Mutating a nanobody against Mb2274c

The surface in question on Mb2274c, an uncharacterized HTH-type transcriptional regulator from Mycobacterium bovis, was built mostly of helices, with a few loops and the N-terminal tail alongside. The binder was a 115-residue nanobody, numbered here sequentially along its chain. Every structure and binding outcome below was computed, and none was measured.

Target sequence: MLSMSNDRADTGGRILRAAASCVVDYGVDRVTLAEIARRAGVSRPTVYRRWPDTRSIMASMLTSHIAAVLREVPLDGDDREALVKQIVAVADRLRGDDLIMSVMHSELARVYITERLGTSQQVLIEGLAARLTVAQRSGSVRSGDARRLATMVLLIAQSTIQSADIVDSILDSAALATELTHALNGYLC

Starting nanobody: QLQLVESGGGLVQAGGSMRLSCAASRNINGYEMGWHRQAPGKQRELVAKIVVGYTNYADSVKGRFTISRDNTKNTVYLQMNSLKVEDTAVYYCAAWELFSGEDYWGQGTQVTVSS

This is the structural model for those sequences.
């Protein structure tokens, strides 16, 4: 789906890329619809028709960006270990991602993420629960409510992204990936 | 795996309306869903996509087409209004699974807009 280019025919994609550029350059708290429109090469009403406010643009941008990162870290297998390896690799990528880190550390985006990432988190939870259910059929993931398991995995992984800097002296990047691997495998075993 | 079946295509006069449906064989949460089209001699192009409340449209269809979903029926719709001859194409439903990265495509449904 996302394997097909849509740059020429997708004004929405241009707007979301412009929004990401603005966030990287100015920080999420200083991004305006006017500057997004200018960078996307469209009018402000064009942006507003698709997204009524900057919060909805940011939610779409984050969802699209995380989907792109998932595309770059393919799942290699159907079992617990394959899924954990993918999740750890995605978390590692996100910790090094200027856009994600700018959003995660802003005060406004923290509030915004709660309201809109409830939607984005829902997508991630449902997708992850589907893969956990596959792994449960083979016995590599313990029995239980796959949505509850997925939710907990999301919260654990998210905290290692959000709070990596404050624990760096104890858990550097490599150590954090190792410990997250242990935590997720232990929890899902 | 996920199976996608399109319906609702056919012949319509310019200025008319048509709704396409895409029935999925299972729950569509966790997927980015979309409609693509391919006119004769053209590359397949994205028309619209939806992921949990967020929608994007090609410029050529904005304001005329609406993508939506019904979770209780595992179905995605494309409402097409104010149809033009240049909207004539085979329309494909497509899904991208977020974690596996796998693409799923329907067989397509023909939409023909006559002047």

The starting nanobody, the first baseline, had no reliable predicted placement on the target, so its residues had no assignable contacts. Step 1 made Val52→Gly/Asn56→Asp in CDR2. The pair seemed to leave predicted affinity where it was, with the placement still uncertain.

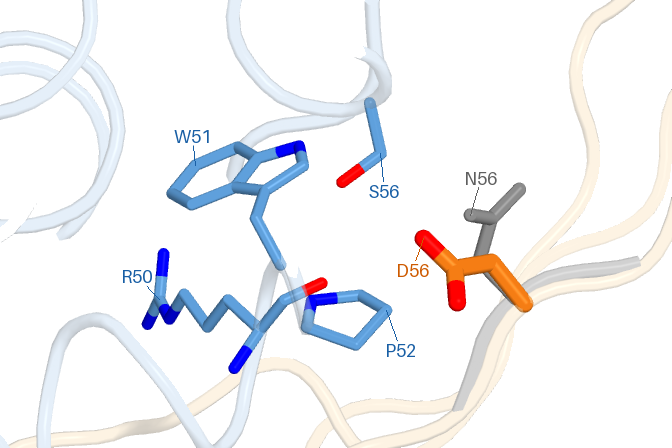
Asn56→Asp near target Arg50 and Trp51, with the old binder overlaid on the new pose, the old side chain gray, the new one orange and target residues blue. In every panel, a dashed line is a polar contact in that particular model; the discussion ignores those that don't recur across predictions.

Step 2, Gly53→Asp, put a negative charge into CDR2. The binder was likely on par with the baseline, and no better located.

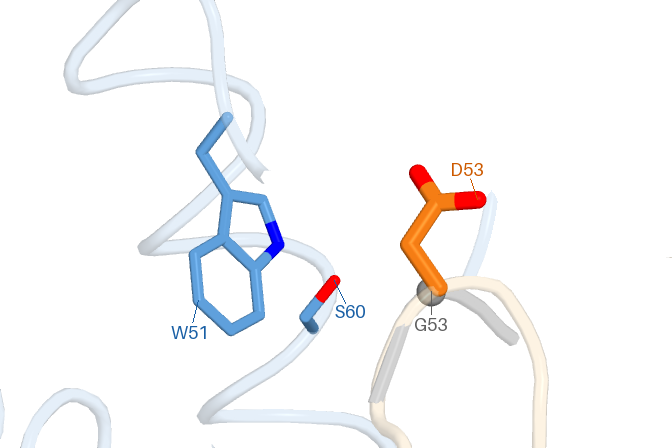
Gly53→Asp, overlaid near target Trp51 and Ser60.

Step 3 removed side chains from CDR1 and CDR2 through Asn29→Gly/Val52→Gly. The modelled grip stayed as poor as before.

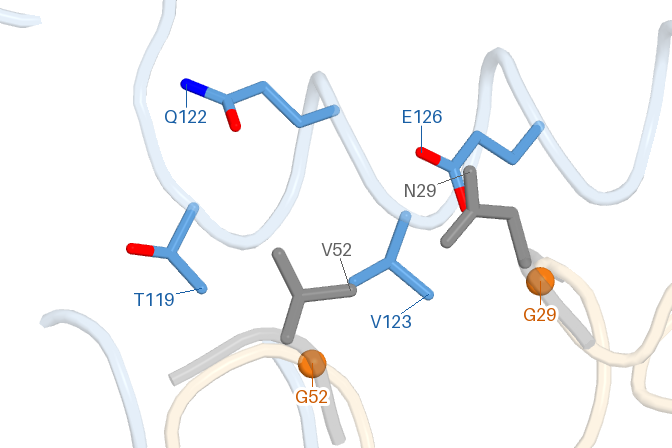
Asn29→Gly/Val52→Gly with target Thr119, Gln122, Val123 and Glu126.

Step 4 replaced a flexible CDR3 residue, Gly101→Asn. Predicted engagement was unchanged, and no clear interface emerged.

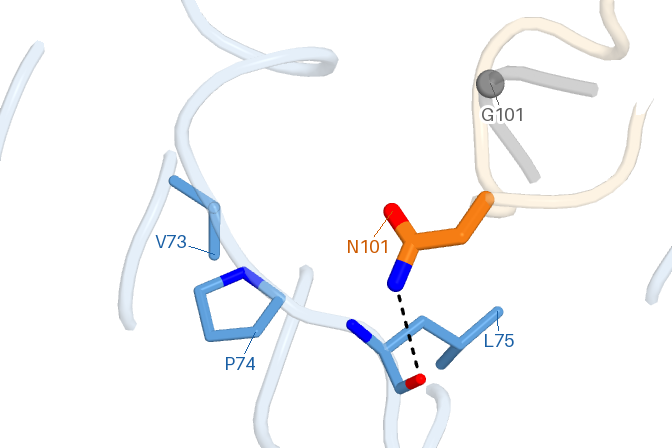
Gly101→Asn with target Val73, Pro74 and Leu75.

Step 5 reversed a CDR3 charge with Glu97→Lys. The computed association was level with the baseline.

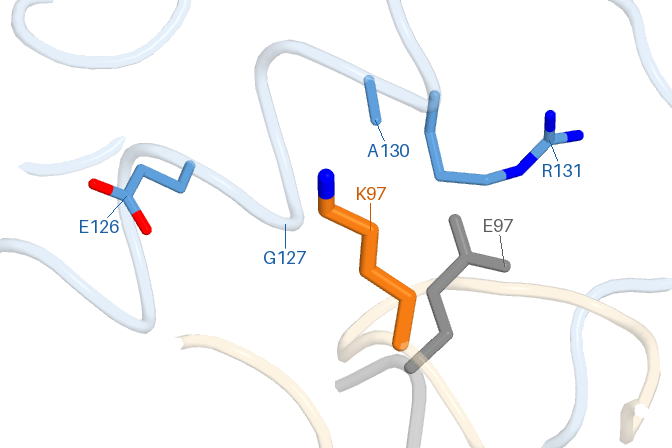
Glu97→Lys with target Glu126, Ala130 and Arg131.

Step 6 introduced two aliphatic side chains into CDR3, Phe99→Leu/Asp103→Ile. Predicted affinity did not appear to move.

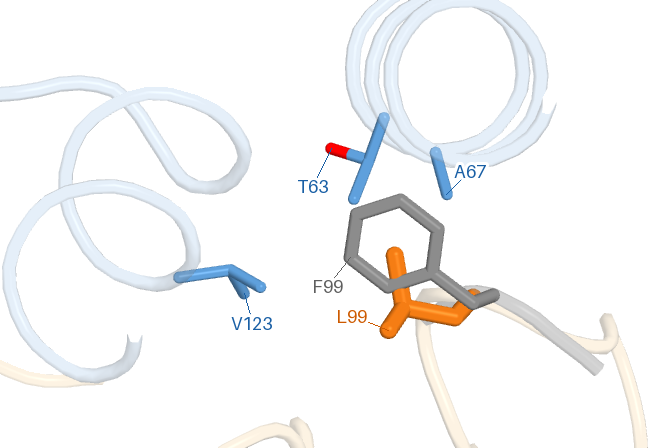
Phe99→Leu, overlaid near target Thr63, Ala67 and Val123.

Step 7, Glu97→Gln, removed the charge while keeping the shape. This binder was expected to do no better than the baseline.

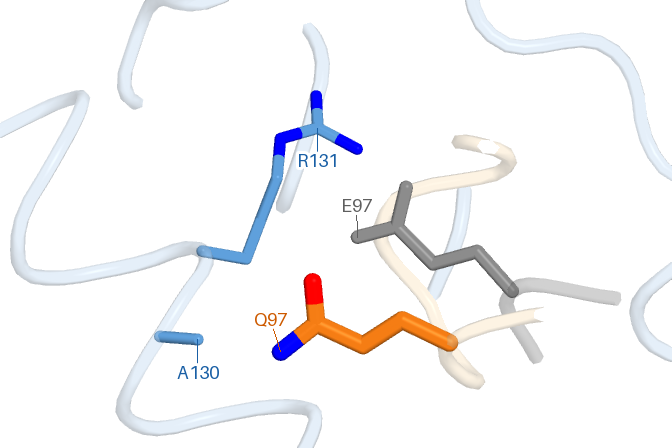
Glu97→Gln with target Ala130 and Arg131.

Step 8 moved aromatic bulk along CDR3 with Trp96→Ile/Leu98→Tyr. The modelled hold remained equally poor.

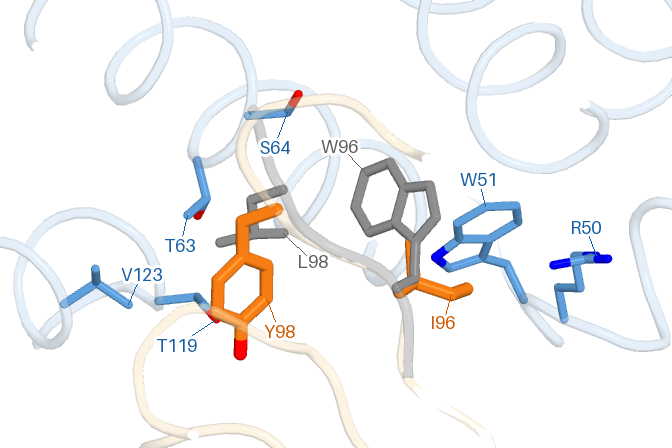
Trp96→Ile/Leu98→Tyr, overlaid near target Trp51, Thr63 and Val123.

Step 9 added a ring through Leu98→Phe. Expected engagement was the same, again without a dependable pose.

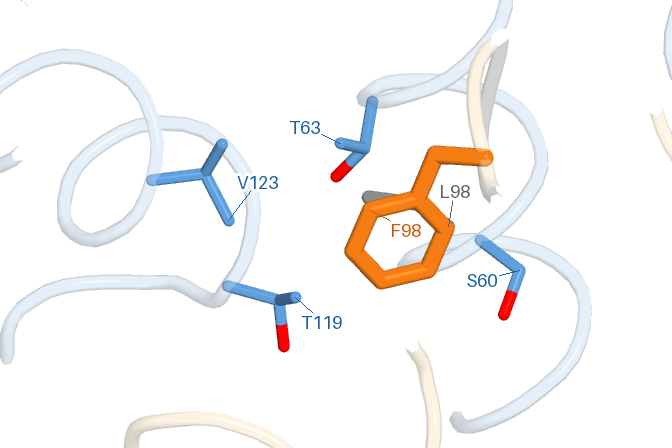
Leu98→Phe, overlaid near target Ser60, Thr63 and Val123.

Step 10 combined CDR2 and CDR3 mutations, Asn56→Asp/Ser100→Gly. Predicted association matched the baseline. None of the mutations so far was kept, and none gave contacts firm enough to interpret.

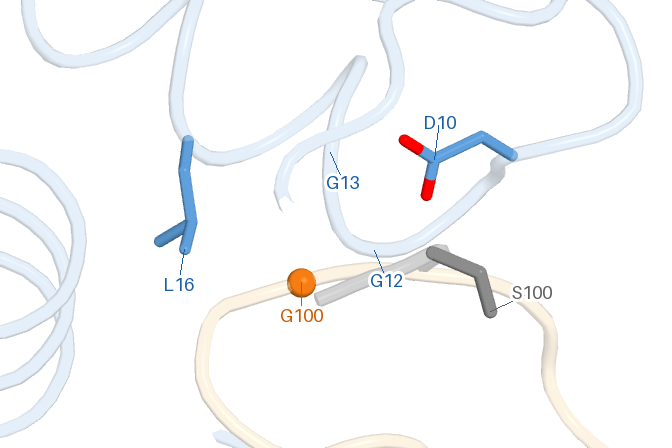
Ser100→Gly, overlaid near target Asp10, Gly12 and Leu16.

Step 11 made Glu32→Phe/Tyr57→Glu, in CDR1 and CDR2, where neither old residue had a defined partner. Predicted affinity rose, and this became the baseline. The nanobody now had a credible pose, with Phe32 against target Ala67 and Glu57 just grazing target Arg50. A ring should cover an alanine methyl better than a carboxylate does, which made Phe32 the more plausible contributor, though the two mutations were not tested separately.

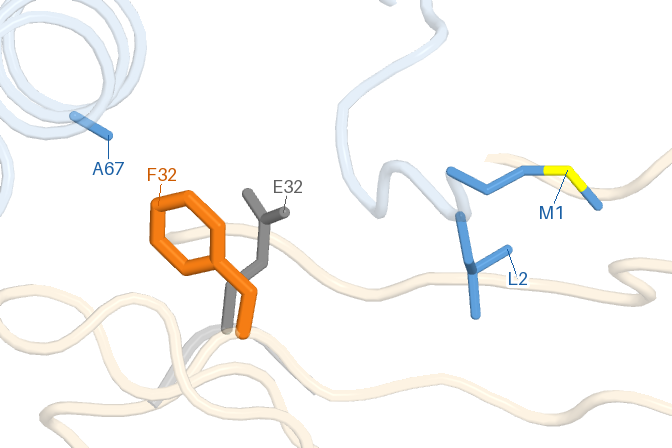
Glu32→Phe with target Met1, Leu2 and Ala67.

Step 12, Trp96→Arg, replaced a CDR3 indole that lay against target Arg71. The binder was predicted to be looser than the baseline and was dropped. Its pose became uncertain, perhaps because a favorable pairing of ring and cation had given way to two neighboring positive charges.

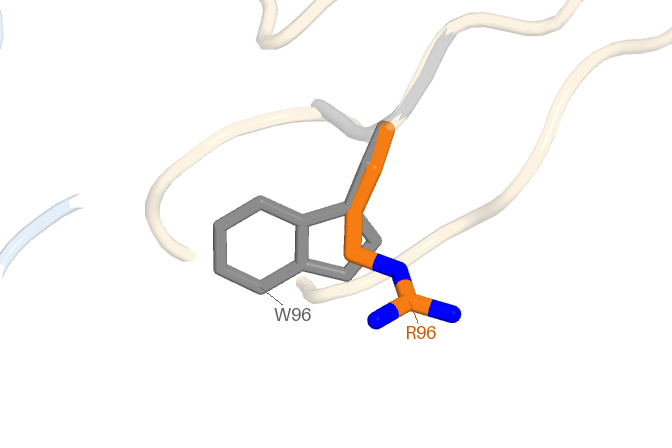
Trp96→Arg in overlay, with no target residue near enough to draw.

Step 13 was Phe99→Ser. The old ring sat among target Leu70, Leu124, Gly127, Leu128 and Arg131, while its backbone hydrogen-bonded to target Gln86. The modelled grip loosened, so Phe99 stayed. No reliable placement survived, presumably because a small polar side chain could not fill that largely hydrophobic pocket.

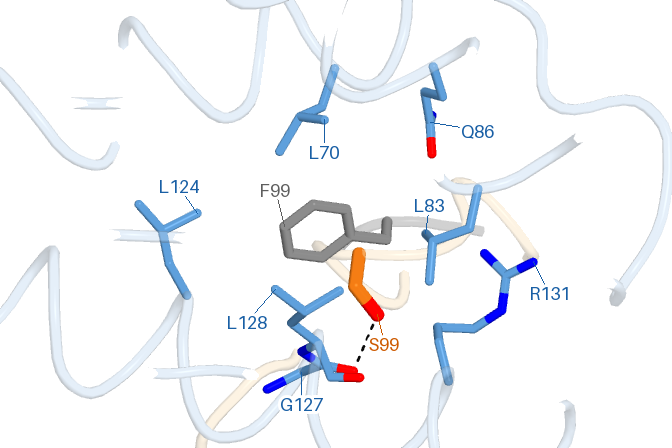
Phe99→Ser with target Leu70, Gln86, Leu124 and Leu128.

Step 14, Phe32→Glu/Glu97→Lys, changed the ring on target Ala67 and an acid that formed a salt bridge with target Arg131. Predicted engagement was impaired, and the baseline stood. The variant had no settled pose. Lysine facing arginine and a charge over alanine were both plausible causes, and their effects could not be separated.

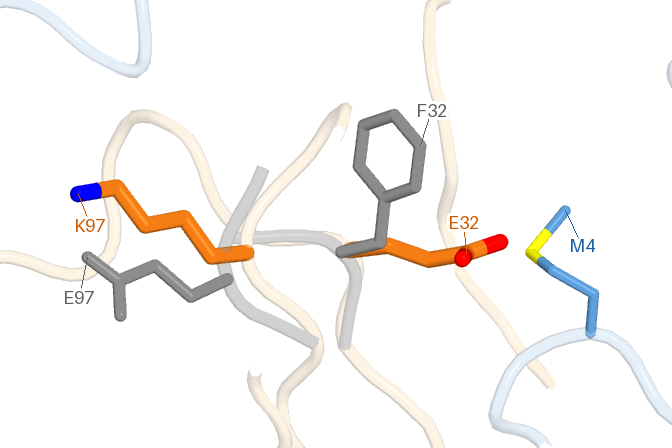
Phe32→Glu/Glu97→Lys, overlaid near target Met4.

Step 15, Phe99→Leu, exchanged the ring in the target's leucine-lined pocket for a smaller hydrophobe. Computed association was disfavored, and the mutation was discarded. As with serine, the pose became indeterminate, suggesting that the pocket needed the size or flat shape of the ring as well as its hydrophobicity.

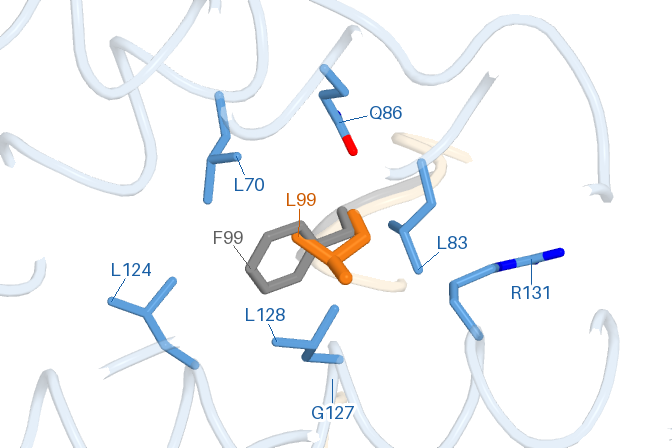
Phe99→Leu with target Leu70, Leu124, Gly127 and Leu128.

Step 16 made Asn56→Asp alone, where the asparagine touched and hydrogen-bonded to target Asp10. Predicted affinity was far higher, giving a new baseline. Asp56 formed a salt bridge with target Arg50 and a hydrogen bond to the backbone of target Gly12, which apparently outweighed the like charge of target Asp10 nearby. The same mutation had brought no gain alongside others in steps 1 and 10, possibly because it needed an established pose to present those partners.

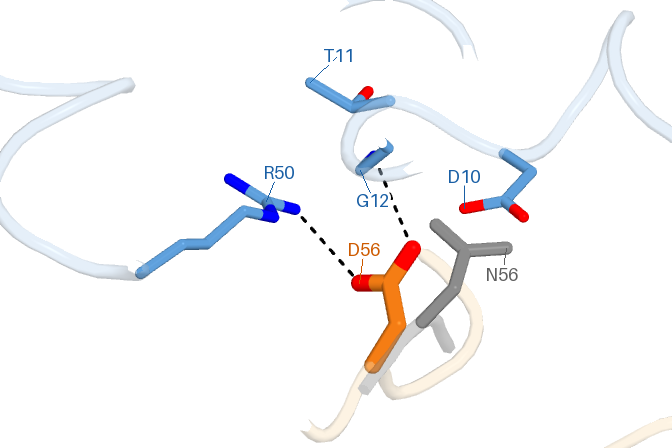
Asn56→Asp with target Asp10, Thr11, Gly12 and Arg50.

Step 17, Asp103→Trp, enlarged a CDR3 residue that only brushed target Leu2. Binding was predicted to be weaker, and Asp103 was retained. The tryptophan hydrogen-bonded to target Ser3 and lay against Ser3 and Met4, and binder His36 also reached that methionine. However, binder Phe32 left target Ala67 for Met1 and Leu2, while binder Tyr54 and Asp56 lost their contacts with target Gly12. The new contacts on the tail seemed a poor trade for those on the helices.

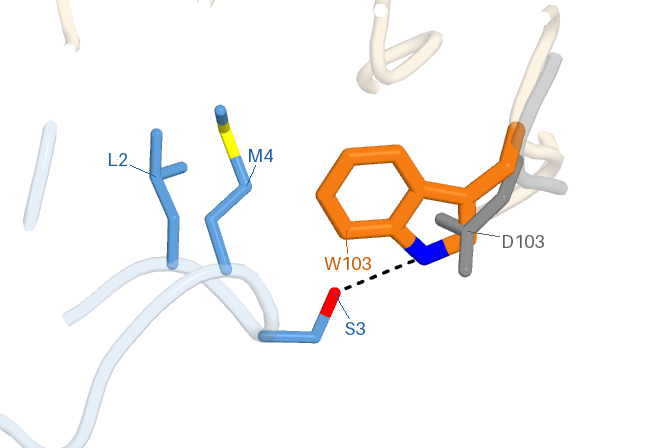
Asp103→Trp with target Leu2, Ser3 and Met4.

Step 18 was Asn29→Leu/Glu57→Tyr. Asn29 rested on target Glu126, while Glu57 had no consistent partner. The modelled grip tightened slightly, and both mutations entered the baseline. Leu29 reached target Gln122 and Val123 as well as Glu126, whereas the restored Tyr57 made no lasting contact. Broader nonpolar packing by the leucine might explain the small gain, although it was not tested alone. Evidently the pose did not require Glu57.

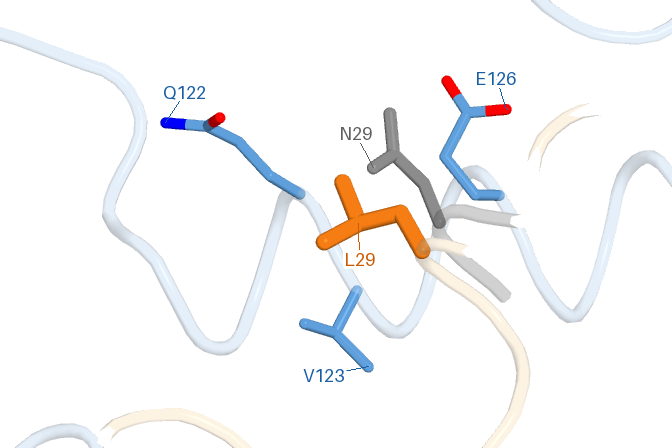
Asn29→Leu with target Gln122, Val123 and Glu126.

Step 19, Phe32→Glu/Glu97→Leu, again changed the partners of target Ala67 and Arg131. Predicted engagement was severely impaired, and the pair was rejected. Glu32 found a salt bridge with target Arg71, and Leu97 lay on target Gly127, Ala130 and Arg131, but the pose shifted. Binder Lys49 lost its salt bridge to target Asp10 and approached the like charge of target Arg71. Binder Gly53 and Tyr54 lost contacts with target Trp51 and Gly12, respectively. New contacts from binder Tyr54 to target Ser64 and from binder Thr55 to target Arg50 apparently did not compensate. The cost probably spread across the interface and could not be assigned to either mutation.

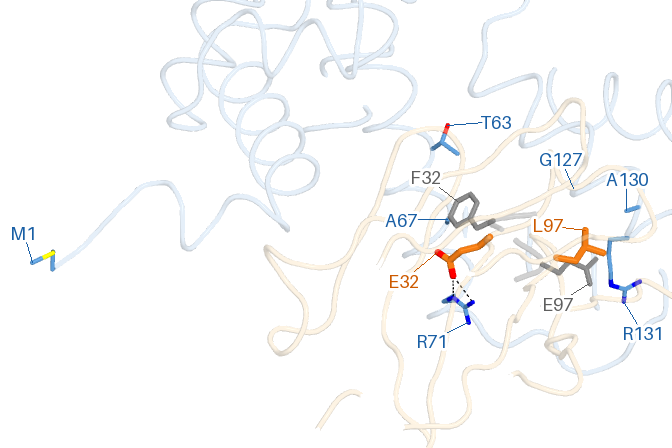
Phe32→Glu/Glu97→Leu with target Ala67, Arg71, Ala130 and Arg131.

The best design was therefore that of step 18, differing from the start by Asn29→Leu/Glu32→Phe/Asn56→Asp. It was predicted to bind far better than the starting nanobody, though its interface was modelled with only moderate confidence.

Final nanobody: QLQLVESGGGLVQAGGSMRLSCAASRNILGYFMGWHRQAPGKQRELVAKIVVGYTDYADSVKGRFTISRDNTKNTVYLQMNSLKVEDTAVYYCAAWELFSGEDYWGQGTQVTVSS

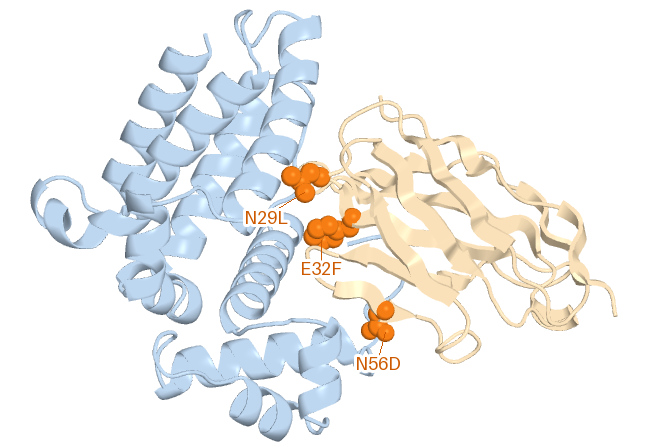
The final complex, with the target pale blue, the binder pale orange and side chains differing from the start as orange spheres.

Against this target, the predictions favored an aromatic core, much of it present in CDR3 from the outset. Binder Phe99 filled the pocket around target Leu70, Leu124 and Leu128, and binder Trp96 lay against target Arg71. Binder Phe32 and Leu98 covered target Ala67, with binder Leu29 perhaps adding a little at target Val123. Around that core they favored well-placed acids. Binder Glu97 paired with target Arg131, although its contribution was never isolated in a defined pose. Binder Asp56 gave the clearest single gain; in the final model it hydrogen-bonded to the backbone of target Thr11 and Gly12, and its earlier salt bridge was no longer seen.

The predictions argued against shrinking binder position 99, putting a positive charge at 96, or giving up the ring at 32 together with the acid at 97. They also disfavored tryptophan at 103, whose added contacts on the target's tail came at the expense of those that CDR1 and CDR2 made on its helices.